Client: A phenylalanine on a helix of this bacterial nucleotidyltransferase offers its ring to an antibody Fv. How does the starting design meet it?

The target is: MKEARLDLTPLRQAITSLQEGITLIDDTQWYNAQPTTVQRTLMAGVIQNFEFVYEISIKMLRRQLELEAASPEEVDHSHFRDLLRTAGEKGLIQDVAAWFHYRTMRNITSHTYNQEKAREVFQGTRAFIHDARHLLEQLDARNR

The starting Fv, numbered sequentially along each chain, is: VH: QVQLVQSGAEVKKPGSSVKVSCKASGYTFNDYIMHWVRQAPGQGLEWMGWIQLEELATQYNEKFKGRVTITADKSTSTAYMELSSLRSEDTAVYYCARDFLFLDYWGQGTTVTVSS VL: DIQMTQSPSSLSASVGDRVTITCKASQNIYMALAWYQQKPGKAPKSLISSFNILQSGVPSRFSGSGSGTDFTLTISSLQPEDFATYFCQQDLITPYTFGQGTKVEIK

Computed backbone of the complex, before any changes:
Amino acid sequence: MKEARLDLTPLRQAITSLQEGITLIDDTQWYNAQPTTVQRTLMAGVIQNFEFVYEISIKMLRRQLELEAASPEEVDHSHFRDLLRTAGEKGLIQDVAAWFHYRTMRNITSHTYNQEKAREVFQGTRAFIHDARHLLEQLDARNR
Amino acid sequence: QVQLVQSGAEVKKPGSSVKVSCKASGYTFNDYIMHWVRQAPGQGLEWMGWIQLEELATQYNEKFKGRVTITADKSTSTAYMELSSLRSEDTAVYYCARDFLFLDYWGQGTTVTVSS
Amino acid sequence: DIQMTQSPSSLSASVGDRVTITCKASQNIYMALAWYQQKPGKAPKSLISSFNILQSGVPSRFSGSGSGTDFTLTISSLQPEDFATYFCQQDLITPYTFGQGTKVEIK
């Protein structure tokens, strides 16, 4: 039996953790003064938190569309591009292209990891966390 | 190195169509989005649409609805933009641009001139 | 659609000058702003994403600031290679829209 409302606590907590990591690295004077080992550990932590928020976001987005759909089974089997298009049409996300970029960021972190790639992914997390918050707000409004 | 190489300049008559190609190299083609942006002589930039290159999802600027088609060939790492029912105001330089959170690499541009 | 209004439309400056270009969005775009540089006959070149993130290889004399609807590109000490047209772009929501451009000319 589906729940009548989504539990948004996991997404909210993951977004909070990601923001804390972004905030530490954005204090660039402090961050650049740290030993290389500390810099790498913090960057890896932010990248891991990004992956968590991304995966939870896609899961919650799909489940919300299932609750709103006349045929939940069609949402369960939908391709990623159709999931994102529907999410955009229903106002859960603002920009479909951005969420394709976040998937690319996720793929980059899974297959090839070095400091240059990690830094590029990190710069994308600032836009990502904004879009993740927007999604959280939209989900919250629909699950009061 | 990321490189986007576009097809050569074209001269077209009103009412016809043009298809511009953009061949990508130096990165994993399927992982990114490709945009098309045009610039009329002495004018600013105008976004036409994008294609996501793995799933071939597209989105178009409503201004061009029904006239623009964006496609891709994964086997040659090439994106295409076709603009139909050409008018003189479609005279512009047409750019492809790769998107990783913003338009980070651009093709050299393809000049399309529409005149009778 | 979100309109992007740049000012000034053109300016004249000397090497070494501090140059400021503004970009105003017709609605809140949060931080979703990019800046591009374009020289005559060339494709645009990416300078700044997310309103204040310098792209790799862009000199540190370029900086971005602002938030919401009001954004600024600053060149702290203008160099000969900086004479170009500059465009802002919002990337929050489609259709993505550009400012009309600001031409920076040698005085």
């Amino acid at each position: 039996m589906k729940e009548a409302r989504l539990d948004l606590t996991p997404l909210r907590q993951a977004i909070t953790s990601l923001q804390e990591g972004i905030t530490l690295i954005d204090d660039t004077q402090w961050y650049n003064a740290q030993p290389t080992t500390v810099q790498r550990t913090l960057m890896a932590g932010v990248i891991q938190n990004f992956e968590f928020v991304y995966e939870i976001s896609i899961k919650m987005l799909r489940r919300q569309l299932e609750l709103e759909a006349a045929s939940p089974e069609e949402v369960d089997h939908s391709h990623f591009r159709d999931l994102l298009r529907t999410a955009g049409e229903k106002g859960l996300i603002q920009d479909v292209a951005a969420w394709f970029h976040y998937r690319t960021m996720r793929n980059i972190t899974s297959h090839t990891y070095n400091q240059e790639k990690a830094r590029e992914v990190f710069q994308g997390t600032r836009a990502f966390i904004h879009d993740a918050r927007h999604l959280l707000e939209q989900l919250d409004a629909r699950n009061r | 190195q990321v490189q986007l190489v576009q097809s050569g300049a074209e001269v077209k008559k009103p009412g016809s169509s043009v298809k511009v190609s953009c061949k990508a190299s130096g990165y994993t083609f399927n992982d990114y989005i490709m945009h098309w942006v045009r610039q009329a002589p002495g004018q600013g930039l105008e976004w036409m649409g994008w294609i996501q290159l793995e799933e071939l999802a597209t989105q178009y600027n409503e201004k061009f609805k029904g006239r623009v088609t964006i496609t891709a060939d994964k086997s040659t790492s090439t994106a295409y933009m076709e603009l139909s029912s050409l008018r003189s105001e479609d005279t512009a330089v047409y750019y492809c641009a790769r998107d990783f959170l913003f338009l980070d690499y651009w093709g050299q541009g393809t000049t399309v001139t529409v005149s009778s | 659609d979100i309109q992007m209004t740049q000012s000034p439309s053109s300016l004249s400056a000397s090497v070494g000058d501090r140059v400021t270009i503004t970009c105003k969005a017709s609605q809140n775009i949060y931080m979703a702003l990019a800046w591009y540089q374009q020289k005559p006959g060339k494709a645009p070149k990416s300078l700044i994403s997310s309103f204040n993130i310098l792209q790799s290889g862009v000199p540190s004399r370029f900086s971005g600031s602002g938030s919401g609807t009001d954004f600024t590109l600053t060149i702290s000490s203008l160099q000969p290679e900086d004479f170009a047209t500059y465009f802002c772009q919002q990337d929050l929501i489609t259709p993505y829209t550009f400012g009309q451009g600001t031409k920076v000319e040698i005085k």

Consultant: Every structure and effect here is a prediction, with no binding measurements behind it. That ring, target Phe100, lies against VH Trp50, Gln52 and Ala57. Nearby, VH Glu55 forms a salt bridge with target Arg103, VH Asp99 hydrogen-bonds to target His101, and VL Tyr96 to target Asp95.

Client: What happens with methionine in place of VH Ile33 and asparagine in place of VL Ile93?

Consultant: Predicted affinity is far lower. Ile33, in CDR-H1, rests on target Ala97 and His101, while Ile93, in CDR-L3, grazes target Gln94 and Asp95. The candidate has no reliable binding pose, and neither substitution can be blamed separately.

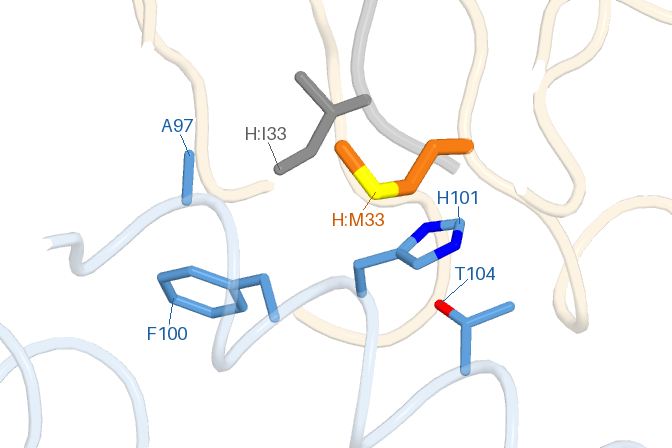
Methionine (orange) in place of VH Ile33 (gray), with target Ala97, Phe100, His101 and Thr104 (blue). In every panel, a dashed line is a polar contact in that particular model; the text goes by what most predictions agree on, which may be fewer bonds.

Client: And serine in place of VH Asp31, in CDR-H1?

Consultant: It ranks far lower. Asp31 hydrogen-bonds to target Thr104 through its backbone, which serine could also do, so that contact does not explain why no convincing complex emerges.

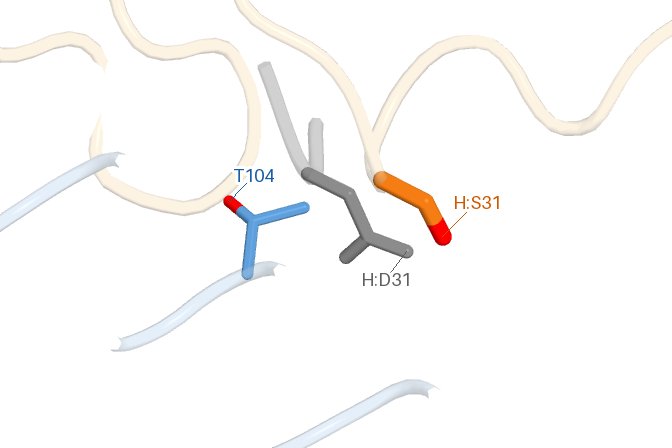
Serine in place of VH Asp31, beside target Thr104.

Client: What about leucine in place of VH Ile33, with aspartate in place of VL Ser50?

Consultant: The calculation strongly disfavors the pair and leaves its docking uncertain. Leucine branches differently and may fit poorly against target Ala97 and His101. Alternatively, the new charge in CDR-L2 may be responsible, although Ser50 makes no lasting target contact.

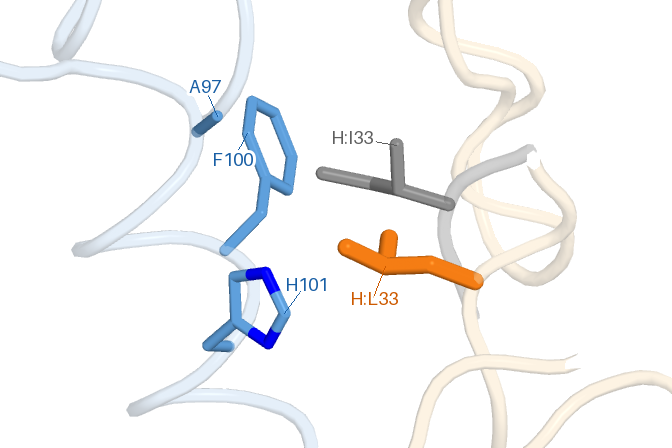
Leucine in place of VH Ile33, with target Ala97, Phe100 and His101.

Client: How does valine in place of VL Met31 fare?

Consultant: This candidate is a better predicted binder and becomes the running best. The CDR-L1 methionine leans on target Arg126, whereas valine sits against target Ala127, and VL Ile93 now settles onto target Gln94. A compact side chain may let the loop approach this helix more closely.

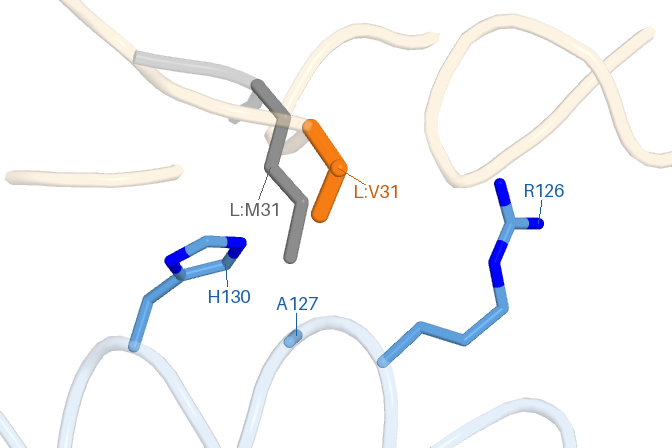
Valine in place of VL Met31, with target Arg126, Ala127 and His130.

Client: Suppose we add tryptophan in place of VH Ala57 and leucine in place of VH Phe100?

Consultant: Together they are expected to hurt badly. In the running best, VH Ala57 touches target Phe100, and the antibody's own Phe100, in CDR-H3, touches target Ile108. Crowding by tryptophan or loss of aromatic surface could each matter, but there is no trustworthy pose to judge from.

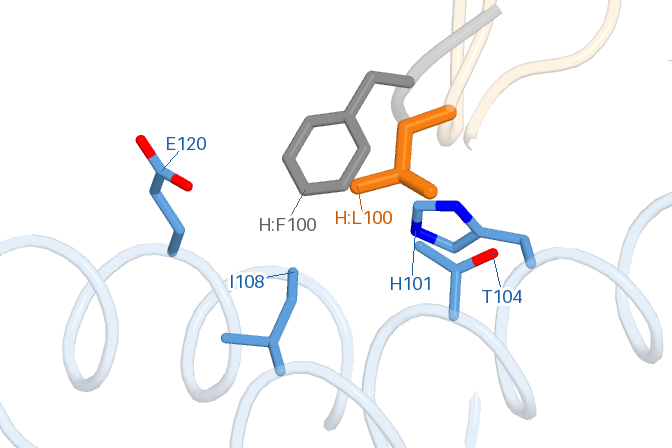
Leucine in place of VH Phe100, laid onto the earlier design's pose, with target His101, Thr104, Ile108 and Glu120.

Client: And asparagine in place of VL Tyr30, with lysine in place of VL Ala32, both in CDR-L1?

Consultant: Predicted affinity is higher, so both are carried forward. Ala32 has no stable partner, but lysine reaches across target Ala127 to form a salt bridge with target Asp131. Asparagine only brushes target His130, where tyrosine lies snugly. Elsewhere, VH Glu55 gains a hydrogen bond to the backbone of target Arg81, and VL Asn52 loses its bond to target Arg126. The salt bridge is a plausible cause, though neither substitution appears alone.

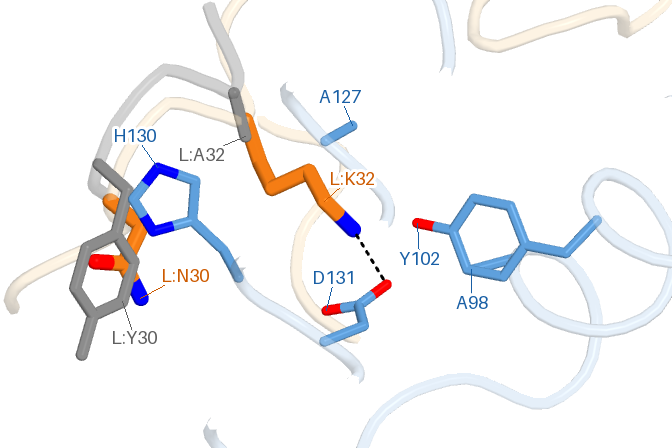
Lysine in place of VL Ala32 and asparagine in place of VL Tyr30, with target Ala127, His130 and Asp131.

Client: What does arginine in place of VH Glu55 do?

Consultant: It makes a poorer predicted binder. This CDR-H2 glutamate pairs with target Arg103 and hydrogen-bonds with target Arg81. Arginine lies along target His79 and Arg81 without those bonds, and VH Ala57 loses its hold on target Arg81 and Phe100. A positive charge probably sits badly between the target's arginines.

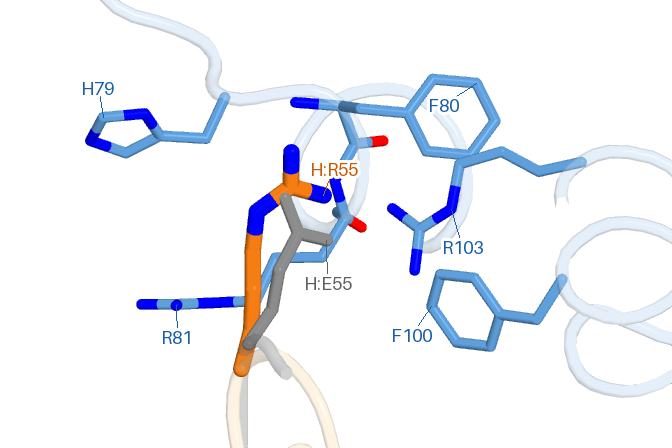
Arginine in place of VH Glu55, with target His79, Arg81, Phe100 and Arg103.

Client: And next door, lysine in place of VH Glu54?

Consultant: The ranking is essentially unchanged, and the running best stands. Glu54 only skims target Arg103, so there is presumably little to lose. Lysine brings a like charge near that arginine, perhaps offset by a new hydrogen bond from the VH Leu101 backbone to target His101.

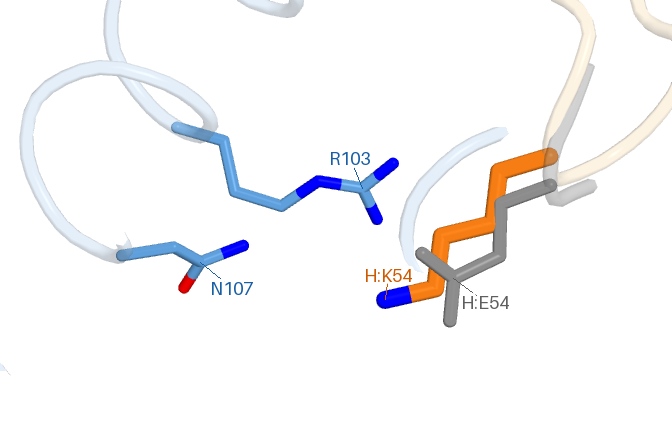
Lysine in place of VH Glu54, with target Arg103 and Asn107.

Client: How about threonine in place of VH Glu55, plus serine in place of VL Val31?

Consultant: That candidate ranks far lower and cannot be placed with confidence. Threonine has no charge to pair with target Arg103, and serine offers less nonpolar surface where valine now meets target His130. Either loss could contribute.

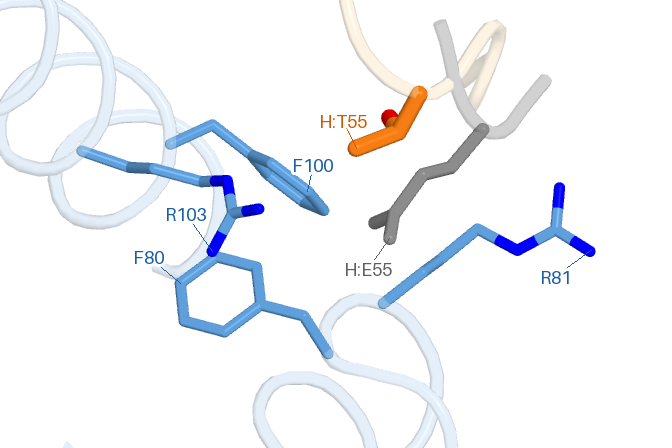
Threonine in place of VH Glu55, with target Arg81, Phe100 and Arg103.

Client: What of glycine in place of VH Leu56, in CDR-H2?

Consultant: Predicted affinity stays about level, and leucine is retained. Both residues make only glancing contact with target Arg81, which suggests the side chain contributes little.

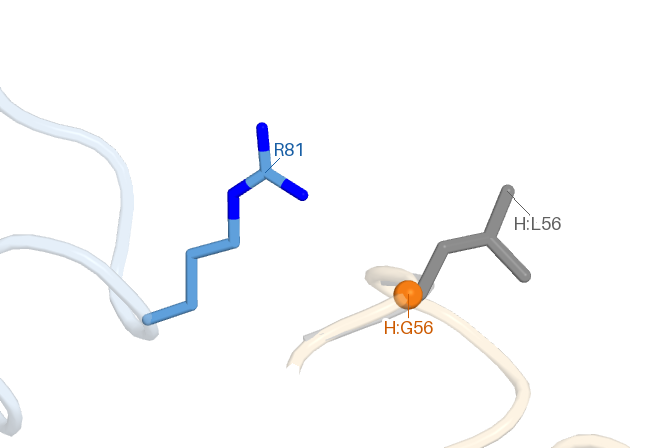
Glycine in place of VH Leu56, beside target Arg81.

Client: And glutamate in place of VH Asp99, in CDR-H3?

Consultant: It is heavily disfavored by the calculation. Aspartate nestles against target His101 and hydrogen-bonds to it. Glutamate loses that bond and scarcely meets target His101 or Ala97, although VH Phe100 gains contact with the histidine. The charge is the same, so the extra methylene probably misplaces the carboxylate.

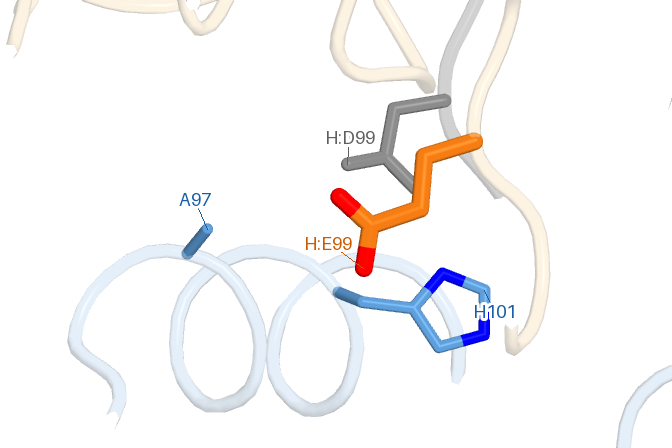
Glutamate in place of VH Asp99, with target Ala97 and His101.

Client: How does tyrosine in place of VH Trp50 compare?

Consultant: It gives a much poorer predicted binder. The CDR-H2 tryptophan spans target Val96, Ala97 and Phe100. Tyrosine keeps only Ala97, adding a hydrogen bond to its backbone, while VH Glu54 gains a salt bridge to target Arg103. These polar gains apparently cannot replace the broad nonpolar cover of the indole.

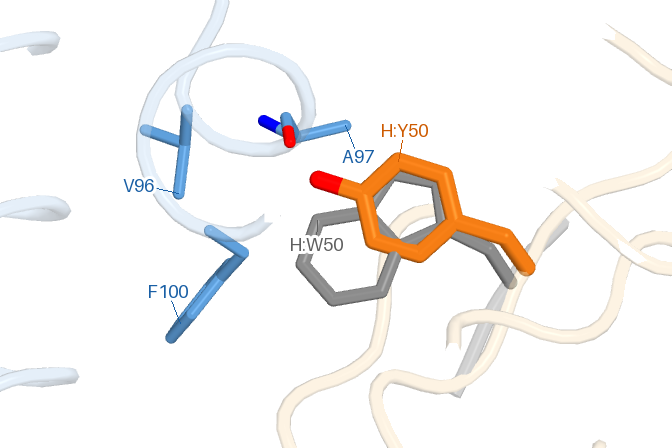
Tyrosine in place of VH Trp50, with target Val96, Ala97 and Phe100.

Client: What about phenylalanine in place of VL Ile93?

Consultant: Predicted affinity is much lower. The ring presses on target Gln94, which isoleucine hardly reaches, so the contacts do not account for the drop.

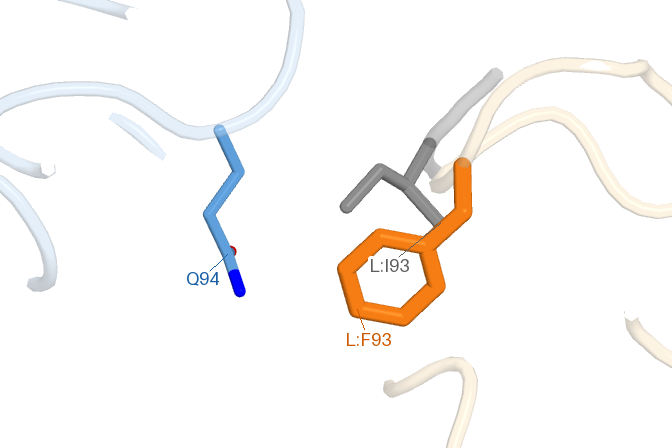
Phenylalanine in place of VL Ile93, beside target Gln94.

Client: And aspartate in place of VH Glu55?

Consultant: It ranks about the same, so glutamate stays. Aspartate keeps the salt bridge to target Arg103 and the bond from its own backbone to target Arg81. It gives up the bond to that arginine's backbone but touches target Phe100. Alongside the arginine and threonine candidates, this suggests that charge matters more than length here.

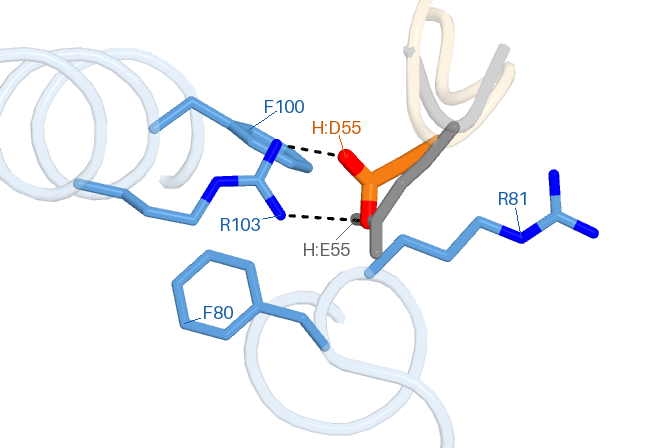
Aspartate in place of VH Glu55, with target Arg81, Phe100 and Arg103.

Client: What comes of serine in place of VH Phe29, in CDR-H1?

Consultant: It is expected to help, and joins the running best. Neither residue has a persistent target contact, so the effect is probably indirect, through the shape of the loop. VH Asp31 now rests on target Thr104 and bonds to it by side chain instead of backbone. VH Glu55 gains contact with target Phe100 as VH Ile33 loses it, and VH Phe100 leaves target Met105.

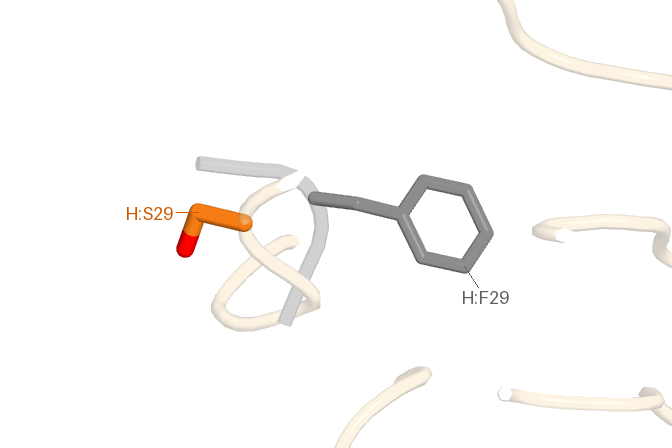
Serine in place of VH Phe29, with no target residue close enough to draw.

Client: And asparagine in place of VL Tyr96, in CDR-L3?

Consultant: This candidate ranks far below the running best. Tyrosine lies against target Asp95 and hydrogen-bonds to it, whereas asparagine seems too short and makes only faint contact. The bond between VH Asp99 and target His101 also disappears.

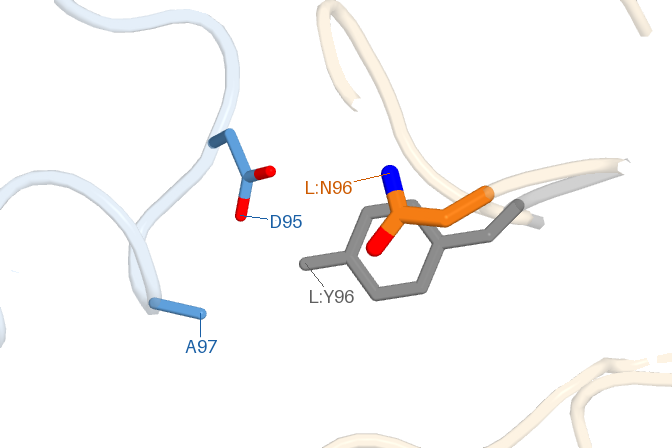
Asparagine in place of VL Tyr96, with target Asp95 and Ala97.

Client: Which design is best overall?

Consultant: The one carrying VH Ser29 with VL Asn30, Val31 and Lys32. It is a far better predicted binder than the start, with a confidently modelled interface.

Its sequence is: VH: QVQLVQSGAEVKKPGSSVKVSCKASGYTSNDYIMHWVRQAPGQGLEWMGWIQLEELATQYNEKFKGRVTITADKSTSTAYMELSSLRSEDTAVYYCARDFLFLDYWGQGTTVTVSS VL: DIQMTQSPSSLSASVGDRVTITCKASQNINVKLAWYQQKPGKAPKSLISSFNILQSGVPSRFSGSGSGTDFTLTISSLQPEDFATYFCQQDLITPYTFGQGTKVEIK

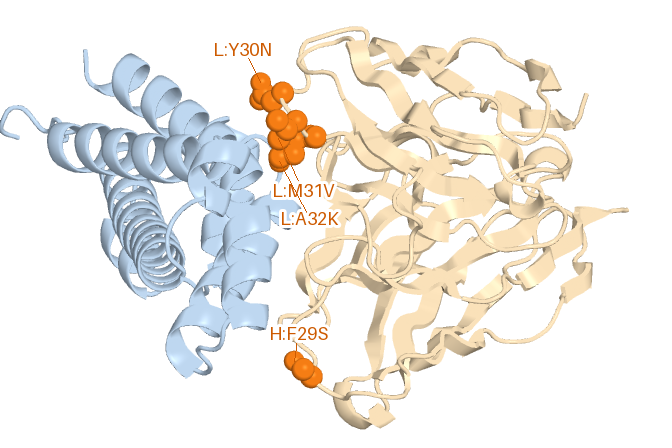
The whole final complex, with the target pale blue, the binder pale orange and side chains that differ from the start as orange spheres.

Client: So what does this target want from a binder?

Consultant: The predictions favor tryptophan at VH 50 over target Val96, Ala97 and Phe100, a short acid at VH 99 for target His101, and tyrosine at VL 96 for target Asp95. Either acid serves at VH 55, facing target Arg103. In CDR-L1 they favor compact valine at VL 31 and, as a pair, asparagine at VL 30 with lysine at VL 32 reaching target Asp131. Serine is preferred to phenylalanine at VH 29, behind the interface, while VH 54 and 56 show some tolerance.

They disfavor arginine at VH 55, serine at VH 31 and phenylalanine at VL 93. Keeping VH Ile33, Ala57 and Phe100 looks prudent, though that evidence comes only from paired substitutions. Above all, they warn against altering the size or reach of VH Trp50, VH Asp99 and VL Tyr96, even when the replacement looks chemically similar.